# Mutating a minibinder against an Actinomadura chaperone

The target is the nitrate reductase molybdenum cofactor assembly chaperone from Actinomadura, or possibly one domain of it.

Target sequence: MHVVVWRAAALLLRYPDQRFYDRRPMLRAAVRDLPDGPASRGLELFLDHVDRTPPLRLAVHYLEVCRGEGLRLARYADRACREGVLARLPDYYRMAGHEADGERPDLLPVMLEYAALCADDWLLLANRAALERLHLALLARGTPYAAPVGAVCATVGAAGQATFSDEDEPVLAGLAAEPESPEPEEAGAESALAAPPESLAPESLAVLLPFEAPAVEDDLPEPRLSVR

Starting binder, 82 residues: SFKELAEAFEELDKKMEENGHPEEYRRAAKRAAEKFLKGEPPEKDDKEGYMLLYLLLKEEGVGVSDEALKEFEREFKELKKQ

A model of the two together, with the target as the first chain:
């Protein structure tokens, strides 16, 4: 169950290219099979937004909100976490065979892919405070991207007690985080769901994005054709 | 210069194709680029195309000077006001 939430969120927090849209039917099916709760509702809410939003508008919004620093947990972590767990992410990824594909290790989709690969919430739990702060920041911006992040937050608050309703025998005892936690409805997740209206998020970003006037700082560097 | 921008727009389009950007995004960015190079004013229907073009140029992947980007910053700012 949590693995499905983490993989779905990781995919939904990616640039909405053609592959993103090609995966939509599979993501809908996977989310529909989740137990009803804050995680499934958050993922469904975002999928509904994707269906209603012109693709070009969603792409522009993604670039304004999620690219760059927008989904990096290090910006929301305290010093101990930044210098500890987050600083060691490349080592953790290497030991698990996880590839970050040249992306920053603390990028949330990359961390979610790792958690899903390992079927283990330890990394997300170690960064719960940063994840909650990121979620609150997205809510404050009024962006629909708060919904998939909120769904992830809901899975972390339920860690450690998800399995006892299952005949008091955790399904993940041997399979680790197979779909088993039916309702991560912690109070924290609910208080964070004072949901901003998604319909306003795209236009309101213009006020909060002062030009990227800092693009001026790239004035001297050679072209930023990073793929070369 | 306009030559520098025209080359950057061509390079960006190639990278968008290589990276799997939807054809709709590429057409919108190309239309914005053509209007900019011709000196045509942007219309409301051009808003997302200009914003996409600007954000991707700034994100990198192409060689463009800060002076050239400032022309886009002006157009981008005007479109945000609509």

The site includes a helical stretch of the target from Pro55 to Glu64, along with loop residues Tyr15 to Asp17, Arg67 and several near the C-terminus. All structures and binding outcomes here come from computed predictions, not measurements.

## His21Asp

Q: Is the His21Asp candidate a stronger or weaker binder than the starting design?

A: Far weaker, by prediction. The binder's loop residue His21 rests against the target's Tyr15 and hydrogen-bonds to it. With aspartate, no reliable pose emerges, perhaps because a short carboxylate cannot replace the ring.

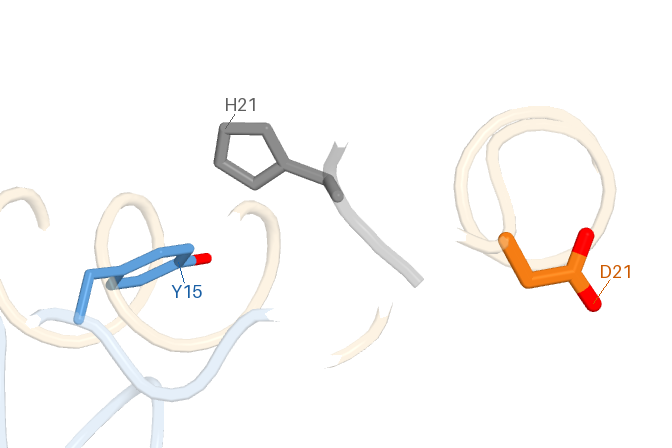
His21Asp by the target's Tyr15, overlaid on the earlier pose, with the old side chain gray, the new one orange and target residues blue. In every panel, a dashed line is a polar contact in that particular model; some don't hold up in repeat predictions, and the text doesn't count them.

## Glu60Met

Q: Is Glu60Met worth synthesizing for tighter binding?

A: No, it is predicted to bind worse. Glu60, in the binder's third helix, only grazes the target's Ser226, yet methionine leaves the binding mode uncertain. So faint a contact explains little.

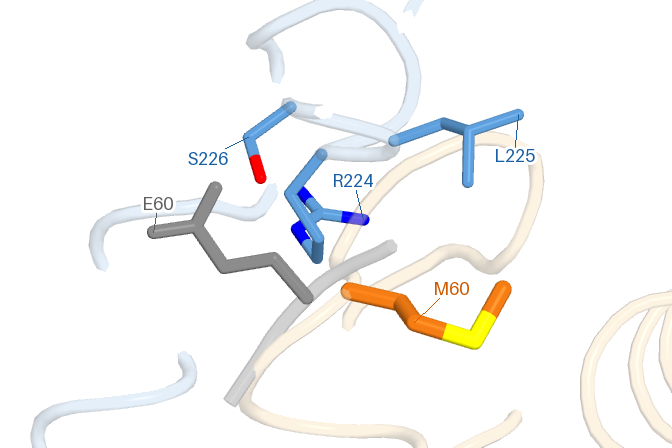
Glu60Met on the earlier pose, with target Arg224, Leu225 and Ser226.

## Tyr25Trp

Q: Does Tyr25Trp strengthen binding?

A: No, modelled binding gets much weaker. From the binder's second helix, Tyr25 nestles among the target's Tyr15, Pro55, Leu56 and Ala59 and hydrogen-bonds to the backbone of Pro16 and Pro55. Tryptophan, which is larger and lacks the hydroxyl, gives no dependable pose and probably fits poorly.

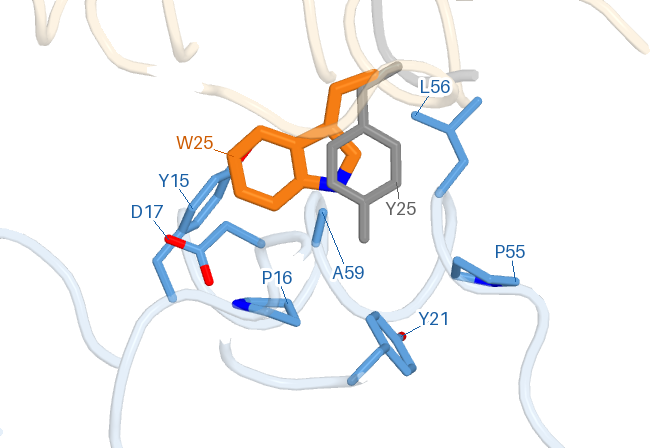
Tyr25Trp on the earlier pose, amid target residues including Tyr15, Pro16 and Pro55.

## Val62Leu

Q: Is the binder improved by Val62Leu?

A: It appears not; predicted binding hardly changes. The binder's loop residue Val62 brushes the target's Leu225, while leucine makes no lasting contact. The pose shifts and the binder's Lys15 also leaves Leu225, suggesting these contacts matter little.

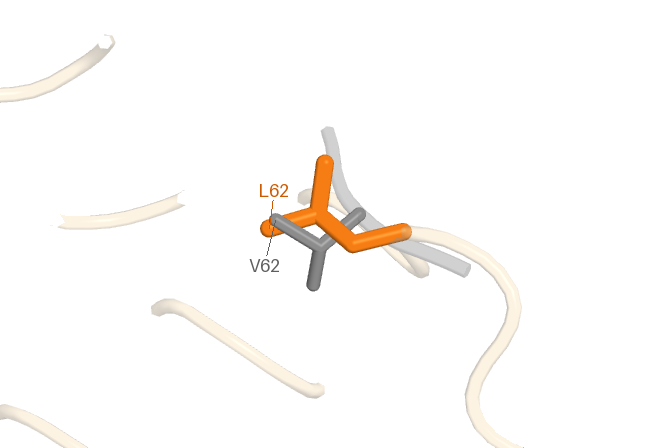
Val62Leu, with the old binder overlaid on the new pose.

## Leu56Phe

Q: Should Leu56Phe go into an affinity-maturation round?

A: No, it is expected to undermine binding severely. Leu56 of the binder's third helix lies against the target's Leu63. Phenylalanine is also hydrophobic, but the complex cannot be modelled with confidence, so the ring may be too bulky.

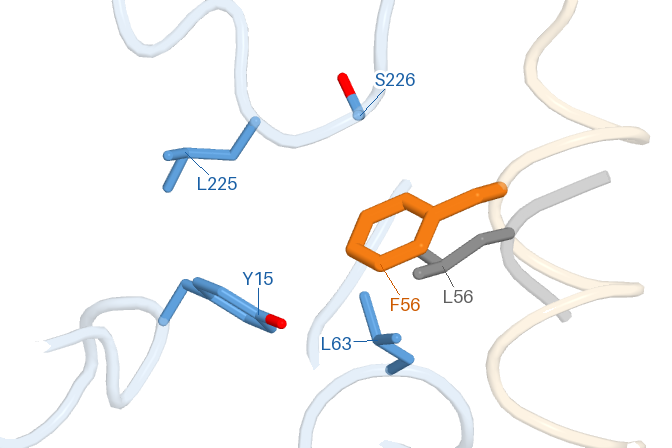
Leu56Phe with target Tyr15, Leu63, Leu225 and Ser226.

## Leu57Asp

Q: Compared with the best design so far, does Leu57Asp improve binding?

A: No, predicted binding declines sharply. The binder's Leu57 has no persistent target contact, yet aspartate leaves the pose unresolved. A charge here may disrupt the third helix or the binder's core.

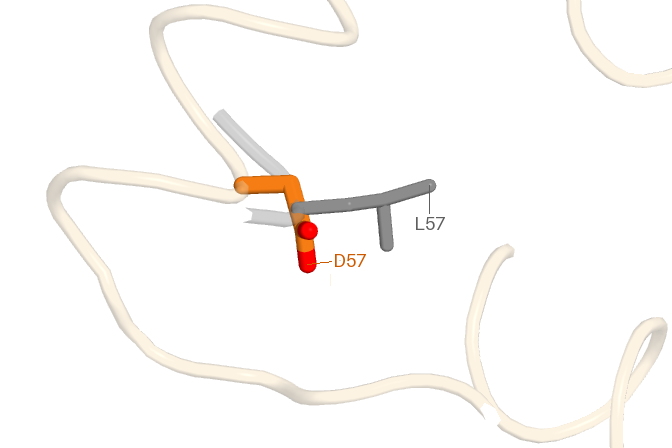
Leu57Asp, overlaid on the earlier pose.

## Glu59Gly

Q: Does Glu59Gly make a stronger or weaker binder?

A: A far stronger one, by prediction. The binder's Glu59, in the third helix, forms a salt bridge with the target's Arg67, whereas glycine just skims Arg67 and Glu222. The pose shifts: the binder's Lys15 leaves the target's Leu225, and its Leu55 gains a backbone hydrogen bond to Arg67. Removing the side chain may allow a fit worth more than the salt bridge. Glu59Gly is carried forward.

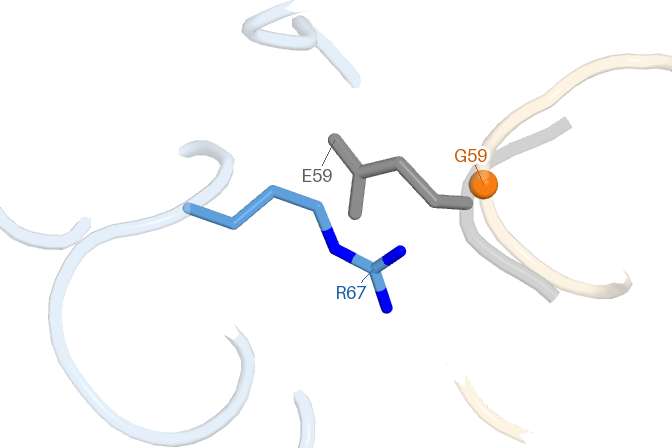
Glu59Gly by target Arg67, with the old binder overlaid on the new pose.

## Leu55Lys

Q: Is Leu55Lys worth making if the goal is tighter binding?

A: No, it is predicted to bind far worse than the best design so far. The binder's Leu55 touches the target's Leu63 and has a backbone hydrogen bond to Arg67. In a shifted pose, lysine keeps both and also reaches the target's Glu64. The contacts do not explain the loss, though a charge beside hydrophobic Leu63 may be costly.

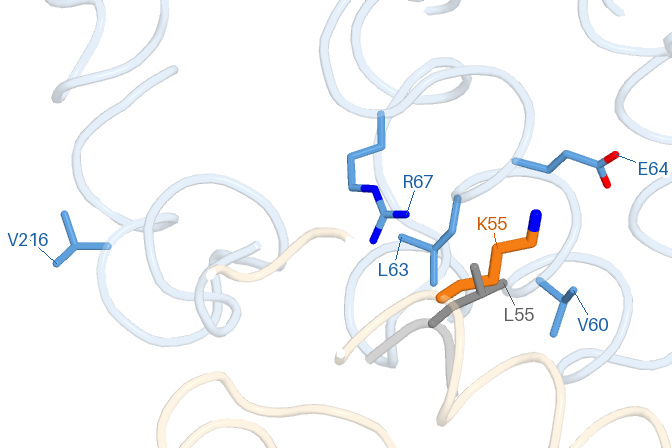
Leu55Lys among target residues including Leu63, Glu64 and Arg67.

## Lys3Glu

Q: Does Lys3Glu strengthen binding?

A: No, computed binding stays about the same. Neither residue at this position in the binder's first helix holds a target contact. The pose moves, but the charge reversal seems tolerated.

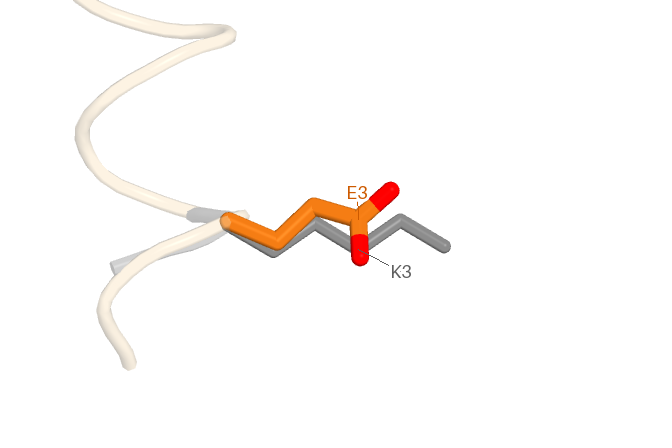
Lys3Glu, with the old binder overlaid on the new pose.

## Asn19Ser

Q: Is the binder improved by Asn19Ser?

A: It appears not; predicted binding worsens. Asn19, in the binder's first helix, leans on the target's Leu225 and Ser226. Serine, possibly too short, keeps neither contact, and the pose changes.

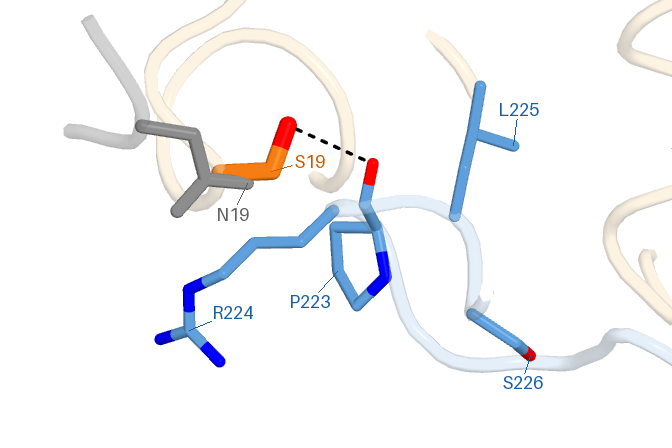
Asn19Ser beside target residues Pro223 to Ser226.

## Leu52Asn

Q: Does Leu52Asn belong in an affinity-maturation round?

A: No, it is expected to damage binding badly. Leu52, in the binder's third helix, meets the target's Leu56 and Val60. Asparagine yields no trustworthy pose, probably because a polar amide suits this greasy surface poorly.

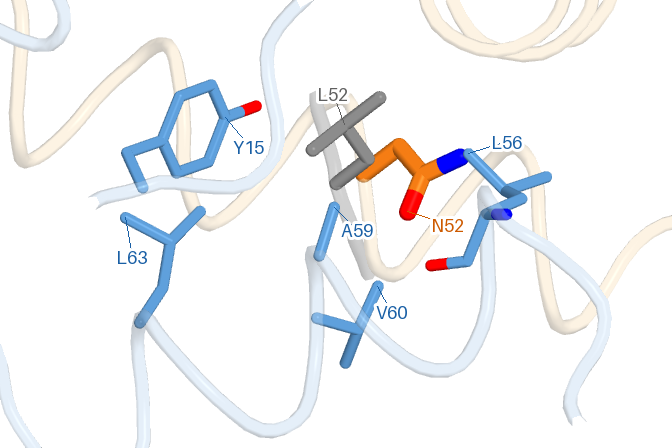
Leu52Asn on the earlier pose, with target residues including Leu56 and Val60.

## Leu56Trp

Q: Does Leu56Trp bind better than the best design so far?

A: No, modelled binding drops steeply. Tryptophan keeps the binder's contact with the target's Leu63 and adds packing and a hydrogen bond with the target's Tyr15, but the pose shifts. As with phenylalanine, aromatic bulk may prevent a good fit.

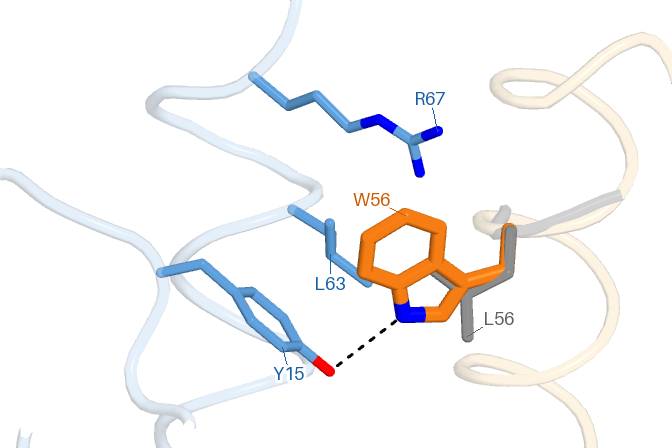
Leu56Trp with target Tyr15, Leu63 and Arg67, the old binder overlaid on the new pose.

## Tyr25Phe

Q: Is the Tyr25Phe candidate stronger or weaker?

A: Weaker, by prediction. The binder's ring still touches the target's Tyr15, Pro55, Leu56 and Ala59, but the pose shifts and the hydrogen bonds to the Pro16 and Pro55 backbone disappear. Together with the tryptophan result, this suggests both ring size and hydroxyl matter.

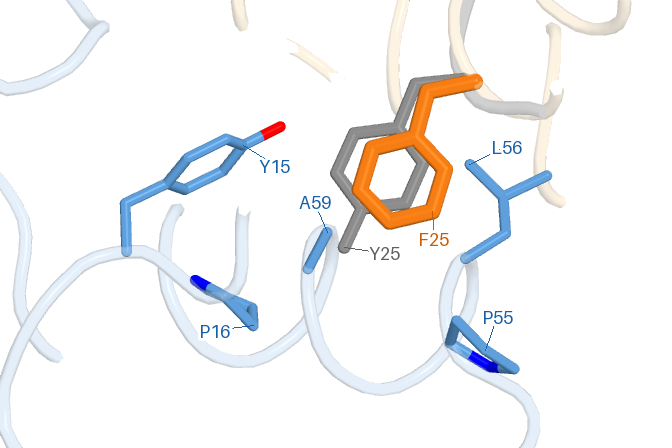
Tyr25Phe near target Tyr15, Pro16 and Pro55, with the old binder overlaid on the new pose.

## Glu48Arg

Q: Is Glu48Arg worth synthesizing?

A: No, it is expected to bind far worse. Glu48, in the binder's third helix, contacts the target's Leu56 and forms a salt bridge with its Arg57. Arginine produces no convincing pose, plausibly because like charges repel.

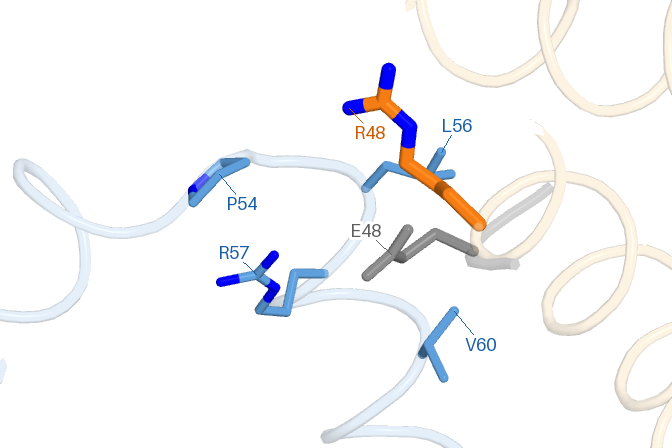
Glu48Arg on the earlier pose, with target Pro54, Leu56, Arg57 and Val60.

## Glu48Asp

Q: Does Glu48Asp strengthen binding?

A: Yes, predicted binding is stronger. The binder keeps its contacts with the target's Leu56 and Arg57, including the salt bridge. The contacts do not reveal why aspartate does better, though a shorter side chain may hold the charge more steadily. Glu48Asp is carried forward alongside Glu59Gly.

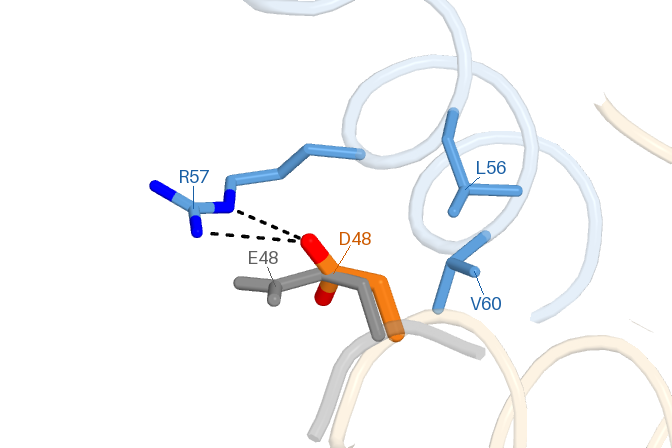
Glu48Asp with target Leu56, Arg57 and Val60.

## His21Asp with Gly59 and Asp48 in place

Q: Is this updated binder improved by His21Asp?

A: It appears not; predicted binding worsens greatly. The binder's His21 still touches and hydrogen-bonds to the target's Tyr15, and aspartate again leaves the pose in doubt. The histidine seems important in both backgrounds.

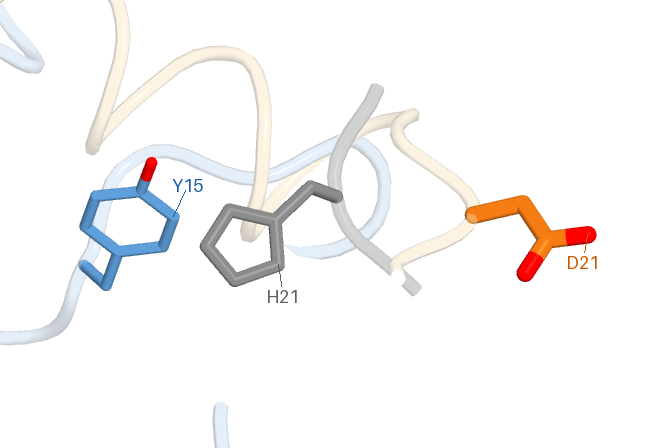
His21Asp by target Tyr15, overlaid on the earlier pose.

## Lys15Leu

Q: Should Lys15Leu go into an affinity-maturation round?

A: It is optional; predicted binding is about unchanged. In the best design so far, Lys15 of the first helix again touches the target's Leu225. Leucine drops that contact, which appears dispensable.

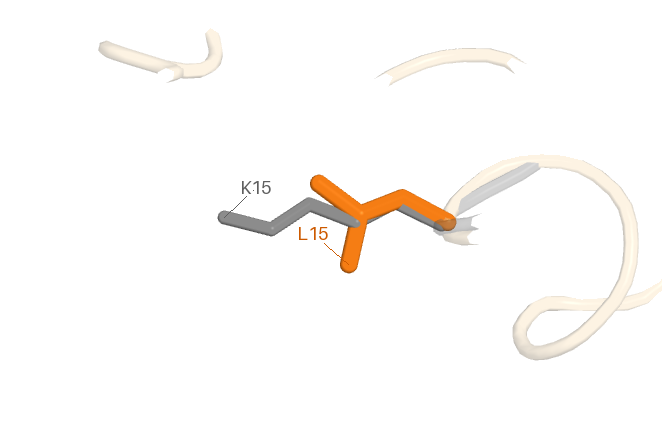
Lys15Leu, with the old binder overlaid on the new pose.

## What this target wants

The best design overall is Glu48Asp/Glu59Gly. It has a confidently modelled interface and is predicted to bind far better than the starting design.

Final sequence: SFKELAEAFEELDKKMEENGHPEEYRRAAKRAAEKFLKGEPPEKDDKDGYMLLYLLLKGEGVGVSDEALKEFEREFKELKKQ

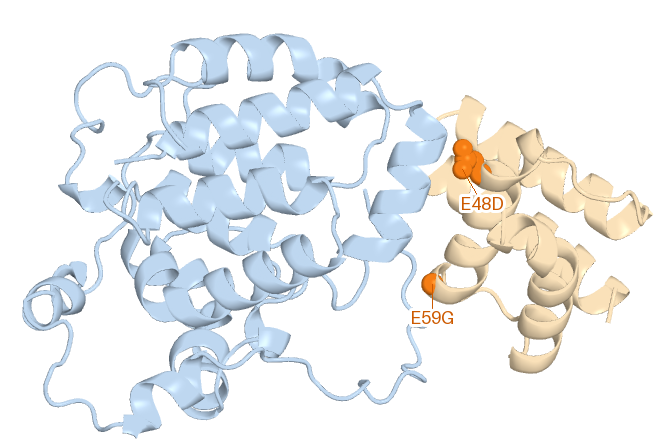
The final complex, with the target pale blue, the binder pale orange and the mutated side chains as orange spheres.

The predictions favor a binder with His21 against the target's Tyr15, and Tyr25 supplying both a ring and hydrogen bonds to the target's backbone. They favor leucines at binder positions 52, 55 and 56, covering the target's Leu56 and Leu63. Binder position 48 does best with a short acid facing the target's Arg57, and position 59 does better with glycine than glutamate near Arg67.

The binder's Asn19 and Glu60, which in the final model hydrogen-bond to the target's C-terminal loop, are worth keeping, as is its Leu57. Binder positions 3, 15 and 62 tolerate the mutations tried. The predictions argue against polar or charged replacements for the third helix's leucines, aromatic bulk at binder position 56, other rings at 25, aspartate at 21 and a positive charge at 48.